Student: The target is a rhodanese-related sulfurtransferase from the Burkholderia cepacia complex.

Its sequence: MTDPLTALQRWYASRCNGVWEHAHGIEIANIDNPGWRVKIDGASDGKPLDLHVERDEMDWISIRATDTAFAGYGGPGNLPELLALAADWIKEA

The starting nanobody: QVQLQESGGGLVQPGGSLRLSCAASGFSFDKYSMYWVRQAPEKGLEWVSTISSRGNLAYYKDSVKGRFTVSRDNAKNTLYLQMNSLKPEDAAQYYCAKDSGEIIPFFLKSASRGQGTQVTVSS

Modelled complex:
Amino acid sequence: MTDPLTALQRWYASRCNGVWEHAHGIEIANIDNPGWRVKIDGASDGKPLDLHVERDEMDWISIRATDTAFAGYGGPGNLPELLALAADWIKEA
Amino acid sequence: QVQLQESGGGLVQPGGSLRLSCAASGFSFDKYSMYWVRQAPEKGLEWVSTISSRGNLAYYKDSVKGRFTVSRDNAKNTLYLQMNSLKPEDAAQYYCAKDSGEIIPFFLKSASRGQGTQVTVSS
């Protein structure tokens, strides 16, 4: 099962060592636009990415990633898409 | 300053092909996603295609998927749109656009874009 949520959970658990998780991890939250935010901090060797797609006012994604962090945003129905992109990004990290 | 120059438009018959180009300067082209948008007379700006900063992800409006291909050459600071199987509904002024840096939607309205290139499809 290559479900994005499971992949993100495994990555987080694999990084926990009693110290790292105090400043790093994964955050999934709503935003006031409306929509979703998916953030990952504390990766290493991630591939930088800029991606913006606006299919319509309620169906959009916006991704900014560096070598250590991923920040993804999207509309109310875009959480699965954001999680898939985040999971793909941590697979490369 | 950001400069975008579209070219490659023209008049074609239905079923024909065109390749649009967008020459970019004044910014680090390889760090930004790029867009193709279009506008027909008396209509709003319509998103057509997006390509990620590295060129590894491409997205299309449903009505053009399978007919249009977006690509980029980061060494030449150039964005392309290959348009095949053109239909009368595709006739529009086509613009390339740079991500504005805004995270939240409305980026189509705030995106830097060129003067456009006209695509006309005649029966």

Where is the site?

Tutor: Mainly on the target's strands, with neighboring loops and helices. All structures and binding effects here are predicted, not measured. Numbering is sequential along each chain, and residues are the nanobody's unless marked as the target's.

Student: What comes of asparagine in place of Arg54, histidine in place of Ile103 and valine in place of Leu108?

Tutor: Arg54, in CDR2, forms a salt bridge with target Glu92; in CDR3, Ile103 and Leu108 touch target Tyr73 and Glu54. The calculation disfavors this step. Both CDR3 contacts survive, but the bridge and a backbone hydrogen bond to target Ser62 go, plausibly explaining the setback.

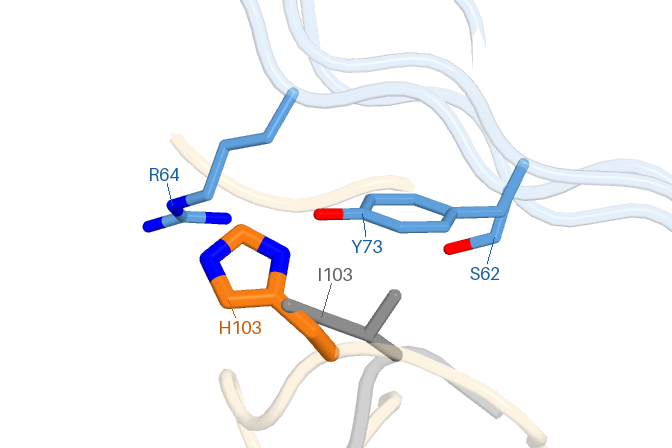
Histidine (new, orange) in place of Ile103 (old, gray), near target Ser62 and Tyr73 (blue). Only one of the repeated predictions is pictured each time, with dashes for its possible hydrogen bonds; the description keeps to bonds found in a majority of the models.

Student: And proline in place of Tyr32, leucine in place of Tyr35, threonine in place of Ser52 and isoleucine in place of Asp99?

Tutor: The originals meet target Asp50 (faintly), His52, Leu51 and Arg64, respectively. The calculation is indifferent. Ile99 trades a salt bridge for a backbone hydrogen bond, and extra packing by Ile103 may offset the losses.

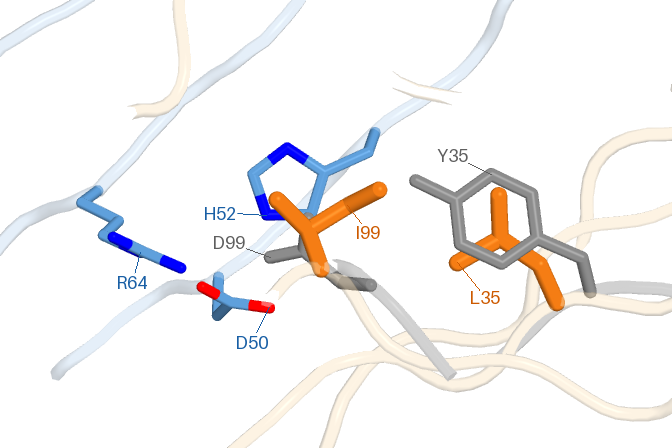
Isoleucine in place of Asp99 and leucine in place of Tyr35, near target His52 and Arg64.

Student: Leucine in place of Ser33, with isoleucine in place of Thr50?

Tutor: Both small residues hydrogen-bond to the backbone of target His52. This pair is strongly disfavored, and no reliable complex emerges. Larger, greasy side chains probably cannot satisfy that strand's backbone.

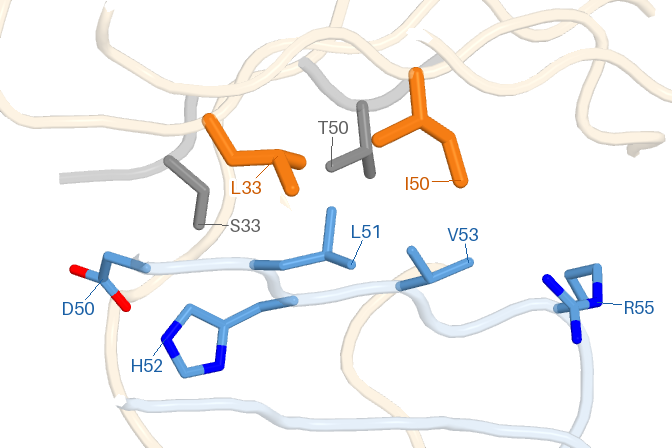
Leucine in place of Ser33 and isoleucine in place of Thr50, near target Asp50 and His52.

Student: Tryptophan in place of Tyr32, and glutamine in place of Gly101?

Tutor: Tyr32 grazes target Asp50, while Gly101's backbone bonds to target Arg64. Neither version is favored. Tryptophan stays peripheral and glutamine keeps the bond, which may be why.

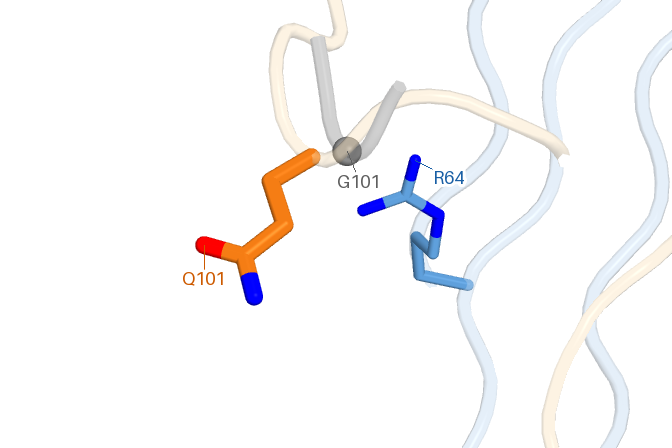
Glutamine in place of Gly101, beside target Arg64.

Student: What about isoleucine in place of Thr50 with histidine in place of Gly101?

Tutor: The originals bond to target His52 and Arg64. The calculation strongly disfavors the change. His101 reaches target Asp50, but losing Thr50's hydrogen bond and Asp99's salt bridge likely costs more.

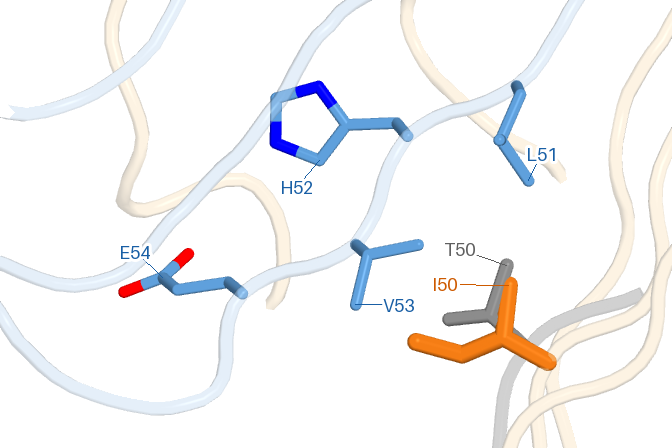
Isoleucine in place of Thr50, near target His52 and Val53.

Student: Serine in place of Arg54, leucine in place of Tyr59 and asparagine in place of Asp99?

Tutor: Tyr59 covers target Leu51 and Val53; the others bridge to target Glu92 and Arg64. This step is heavily disfavored, with no dependable placement, perhaps because both salt bridges go together.

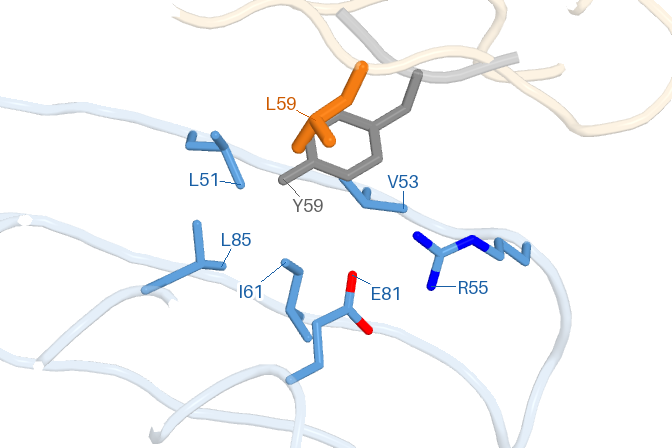
Leucine in place of Tyr59, near target Leu51 and Val53.

Student: Arginine in place of Ser33, lysine in place of Tyr35, threonine in place of Ser52 and leucine in place of Tyr59?

Tutor: These line the target strand from Asp50 to Val53. The set is strongly disfavored, and its arrangement is uncertain. Long, charged side chains may crowd that strand.

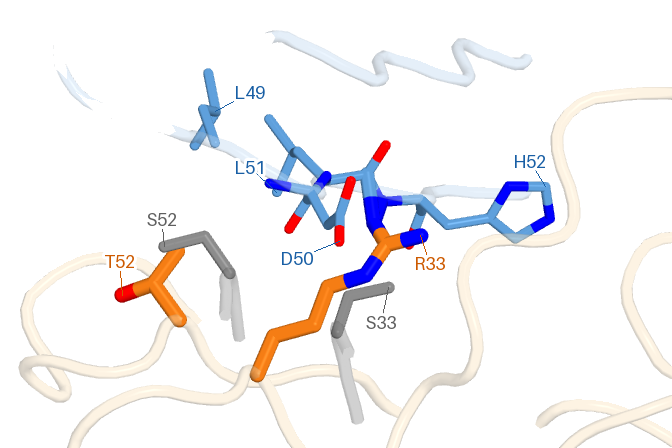
Arginine in place of Ser33 and threonine in place of Ser52, near target Asp50 and Leu51.

Student: Glutamine in place of Thr50, and lysine in place of Phe106?

Tutor: Thr50 sits against target His52 and Val53; Phe106 skims target Glu54. The calculation sharply disfavors this and gives no trustworthy complex. Glutamine may be too long to reproduce threonine's bond.

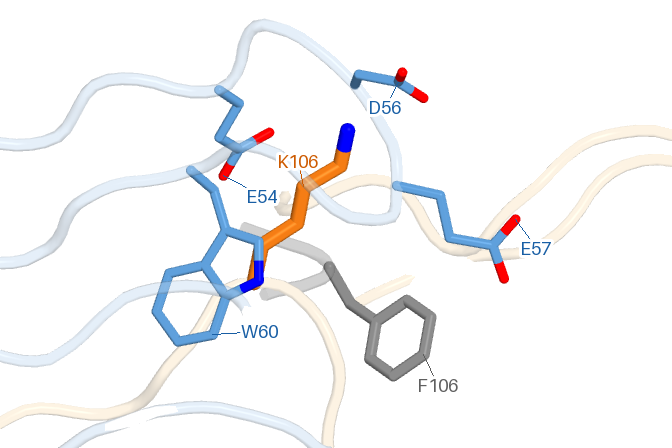
Lysine in place of Phe106, near target Glu54 and Glu57.

Student: Tyrosine in place of both Asn56 and Pro105?

Tutor: Asn56 brushes target Leu49, and Pro105 rests against target Asn33 and Trp60. The pair is strongly disfavored. Without a credible structure, contacts cannot explain why.

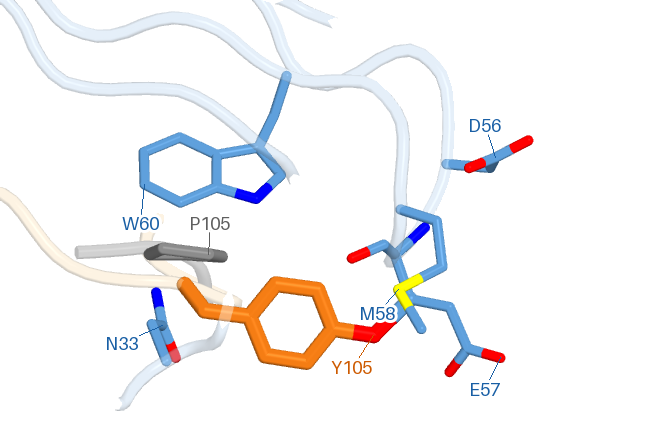
Tyrosine in place of Pro105, near target Asn33 and Trp60.

Student: Leucine in place of Arg54, phenylalanine in place of Tyr59 and serine in place of Gly101?

Tutor: Their partners include target Glu92, Leu51 and Arg64, respectively. This is heavily disfavored. Phenylalanine preserves the packing, so suspicion falls on the lost salt bridge at 54 and backbone bond at 101.

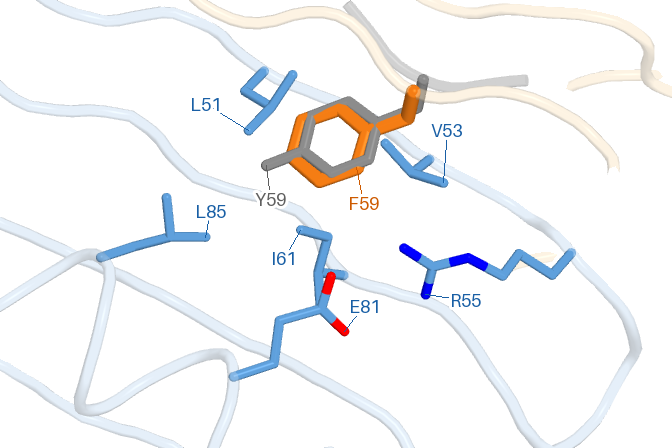
Phenylalanine in place of Tyr59, near target Leu51 and Val53.

Student: Aspartate in place of Arg54, lysine in place of Asp99 and valine in place of Leu108?

Tutor: The charged originals pair with target Glu92 and Arg64; Leu108 touches target Glu54. The calculation disfavors the step. Asp54 bridges to target Lys47 instead, but Lys99 probably repels target Arg64.

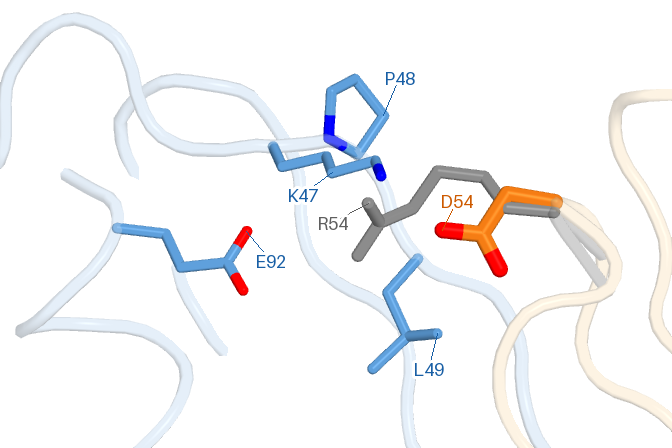
Aspartate in place of Arg54, near target Lys47 and Glu92.

Student: Asparagine in place of Ser53, with histidine in place of Ile103?

Tutor: Ser53 bonds to the backbone of target Asp50; Ile103 meets target Ser62 and Tyr73. Favored by the calculation, this replaces the starting design as the current lead. His103 retains the contact with target Tyr73, while Asn53 adds a bond to the backbone of target Pro48 and touches target Leu49. That longer polar reach may help, though neither mutation is tested alone.

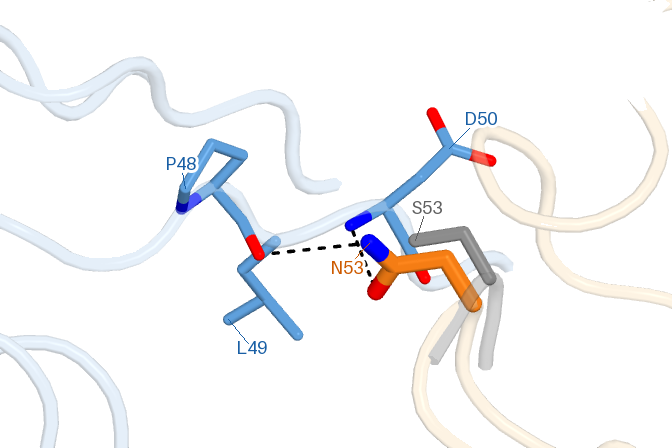
Asparagine in place of Ser53, near target Pro48, Leu49 and Asp50.

Student: Arginine in place of each of Glu102, Phe106 and Phe107?

Tutor: Glu102 grazes target Ser62, and both phenylalanine backbones now bond to target Glu54. The calculation has no preference, so the lead stands. Arg106 and Arg107 form salt bridges with target Asp50 and Glu54, perhaps offset by lost aromatic packing and repulsion from target Arg64.

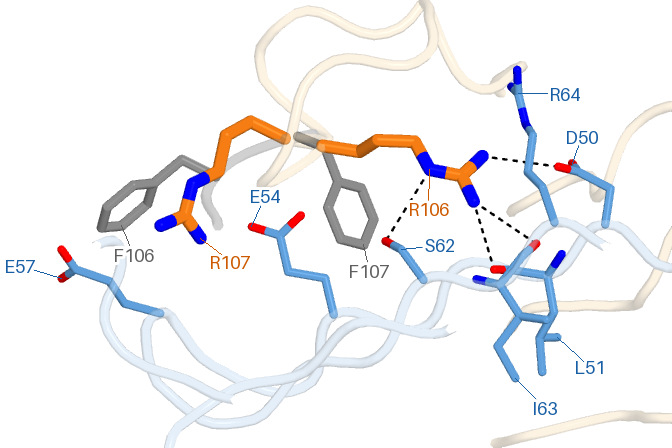
Arginine in place of Phe106 and Phe107, near target Asp50 and Glu54, with the old binder overlaid on the new pose.

Student: Asparagine in place of Asp99, proline in place of Ile104, arginine in place of Phe107 and valine in place of Leu108?

Tutor: Asp99 bridges to target Arg64, Ile104 skims target Asn33 and Trp60, and the other two contact target Glu54. This step is favored, and all four join the current lead. Pro104 settles against target Ser62 and Tyr73, and Phe106 gains target His52 and Arg64, plausibly outweighing the fading contacts at 99 and 107.

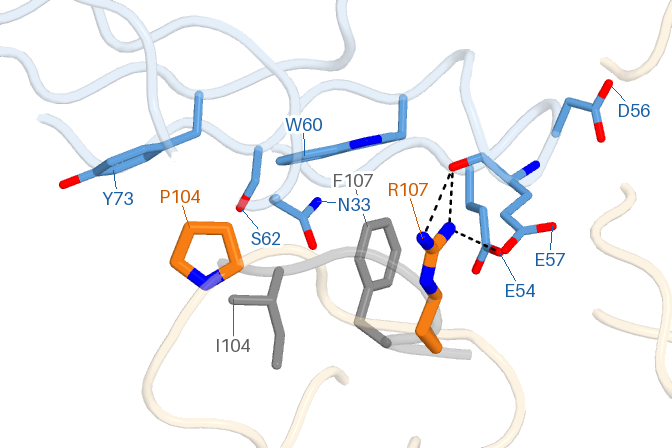
Arginine in place of Phe107 and proline in place of Ile104, near target Glu54, Ser62 and Tyr73.

Student: Asparagine in place of Arg54, and tyrosine in place of both Pro105 and Ser110?

Tutor: Arg54 holds target Glu92, Pro105 touches target Trp60, and Ser110 has no lasting partner. The calculation disfavors it. Tyr105 spreads across target Ile31, Asn33, Trp60 and Tyr73, apparently too little compensation for the lost salt bridge and hydrogen bonds from Asn53 and Phe106.

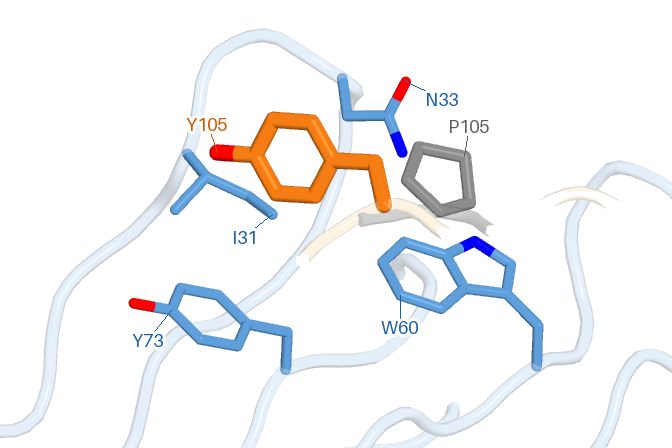
Tyrosine in place of Pro105, near target Ile31, Trp60 and Tyr73.

Student: Aspartate in place of Lys31, isoleucine in place of Tyr35 and tyrosine in place of Pro105?

Tutor: The originals meet target Asp50 (faintly), His52 and Trp60. The trio is favored and becomes the current lead. Ile35 keeps its partner, Asp31 stays marginal and Tyr105 has no stable contact. Any benefit may be indirect, since Arg54 and His103 gain hydrogen bonds to target Pro48 and Ser62.

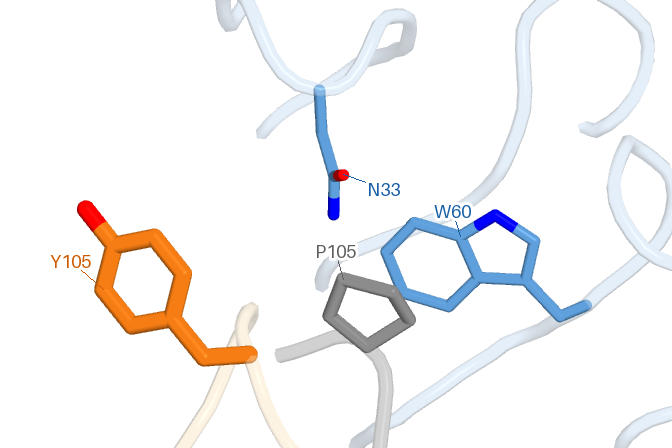
Tyrosine in place of Pro105, near target Asn33 and Trp60.

Student: Leucine in place of Tyr32, lysine in place of Arg54, arginine in place of Asn99 and tyrosine in place of Val108?

Tutor: Tyr32 grazes target Asp50; the others bond to target Glu92, Asp50 and Glu54, respectively. The calculation strongly disfavors this. Arg99 bridges to target Asp50 but approaches the positive target Arg64, Lys54 loses the salt bridge, and His103 loses its partners. Each could contribute.

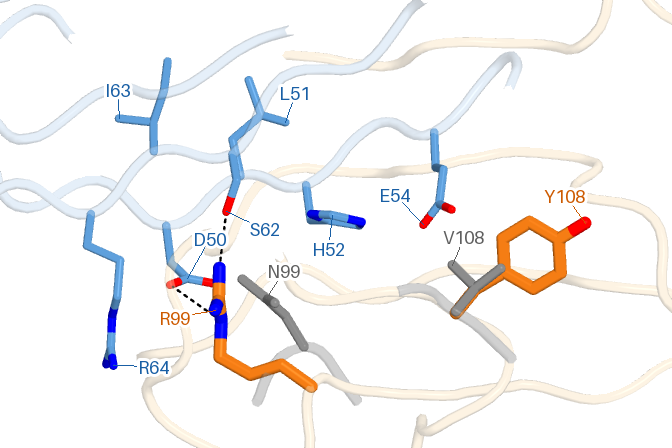
Arginine in place of Asn99 and tyrosine in place of Val108, near target Asp50, Glu54 and Arg64.

Student: Asparagine in place of Tyr32, leucine in place of Ser33, tyrosine in place of His103 and isoleucine in place of Arg107?

Tutor: Tyr32 is peripheral; the others hydrogen-bond to target His52, Ser62 and Asn33. This is heavily disfavored. Tyr103 gains bonds to the backbone of target Arg64 and Ala71, but the original bonds vanish along with Asn99's contacts, probably the greater loss.

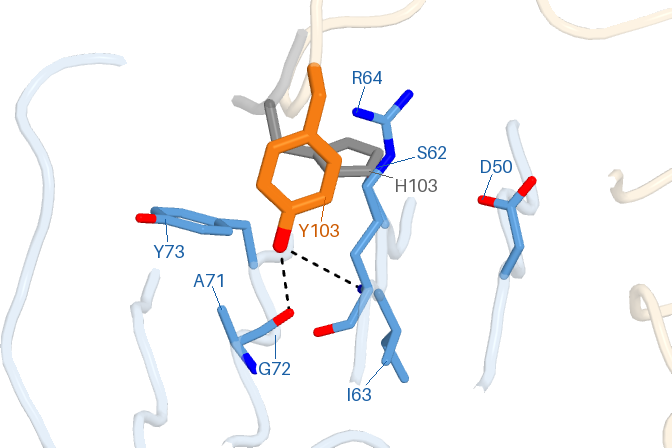
Tyrosine in place of His103, near target Ser62, Arg64 and Ala71.

Student: Leucine in place of Thr50, phenylalanine in place of Asn99, and tryptophan in place of both Asn53 and Gly101?

Tutor: Thr50 bonds to target His52 and both asparagines to target Asp50, while Gly101 brushes target Arg64. The set is strongly disfavored, with no convincing complex. Bulk replacing close polar contacts is the likely cause.

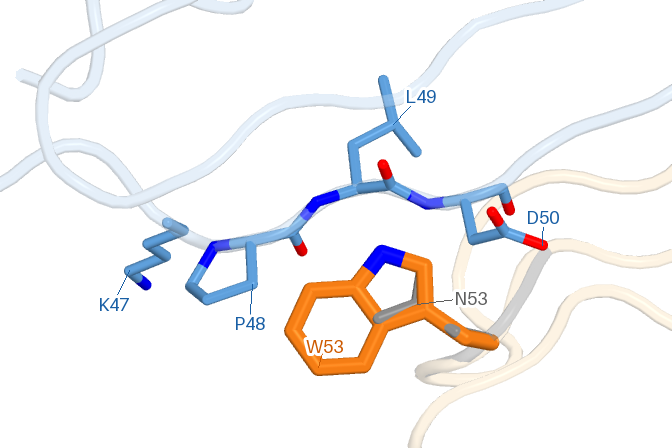
Tryptophan in place of Asn53, overlaid on the earlier pose, near target Pro48 and Asp50.

Student: Which design is best overall?

Tutor: The current lead, strongly favored over the start, with a confidently predicted interface. It carries Asp31, Ile35, Asn53, Asn99, His103, Pro104, Tyr105, Arg107 and Val108.

Its sequence: QVQLQESGGGLVQPGGSLRLSCAASGFSFDDYSMIWVRQAPEKGLEWVSTISNRGNLAYYKDSVKGRFTVSRDNAKNTLYLQMNSLKPEDAAQYYCAKNSGEHPYFRVKSASRGQGTQVTVSS

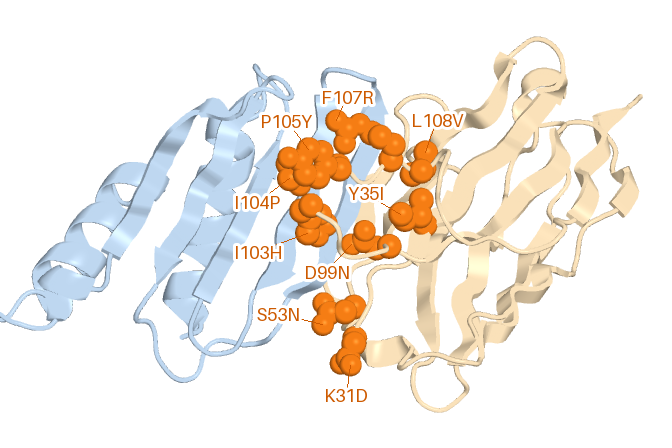
The final complex, target pale blue and binder pale orange, with mutated side chains as orange spheres.

Student: What does this target want from a binder?

Tutor: The predictions favor compact polar residues, Ser33, Thr50 and Asn53, bonding to the target backbone from Pro48 to His52. Beside them, aromatic Trp47 and Tyr59 cover the target stretch from Leu51 to Arg55, and Arg54 reaches target Glu92. In CDR3, they favor polar Asn99 at target Asp50, the rings of His103 and Pro104 against target Tyr73, and Arg107 and Val108 at target Glu54.

They argue against bulk at 33 or 50, replacing Arg54, and positive charge at 99. Every step combines mutations, however, so these preferences for individual positions remain inferences.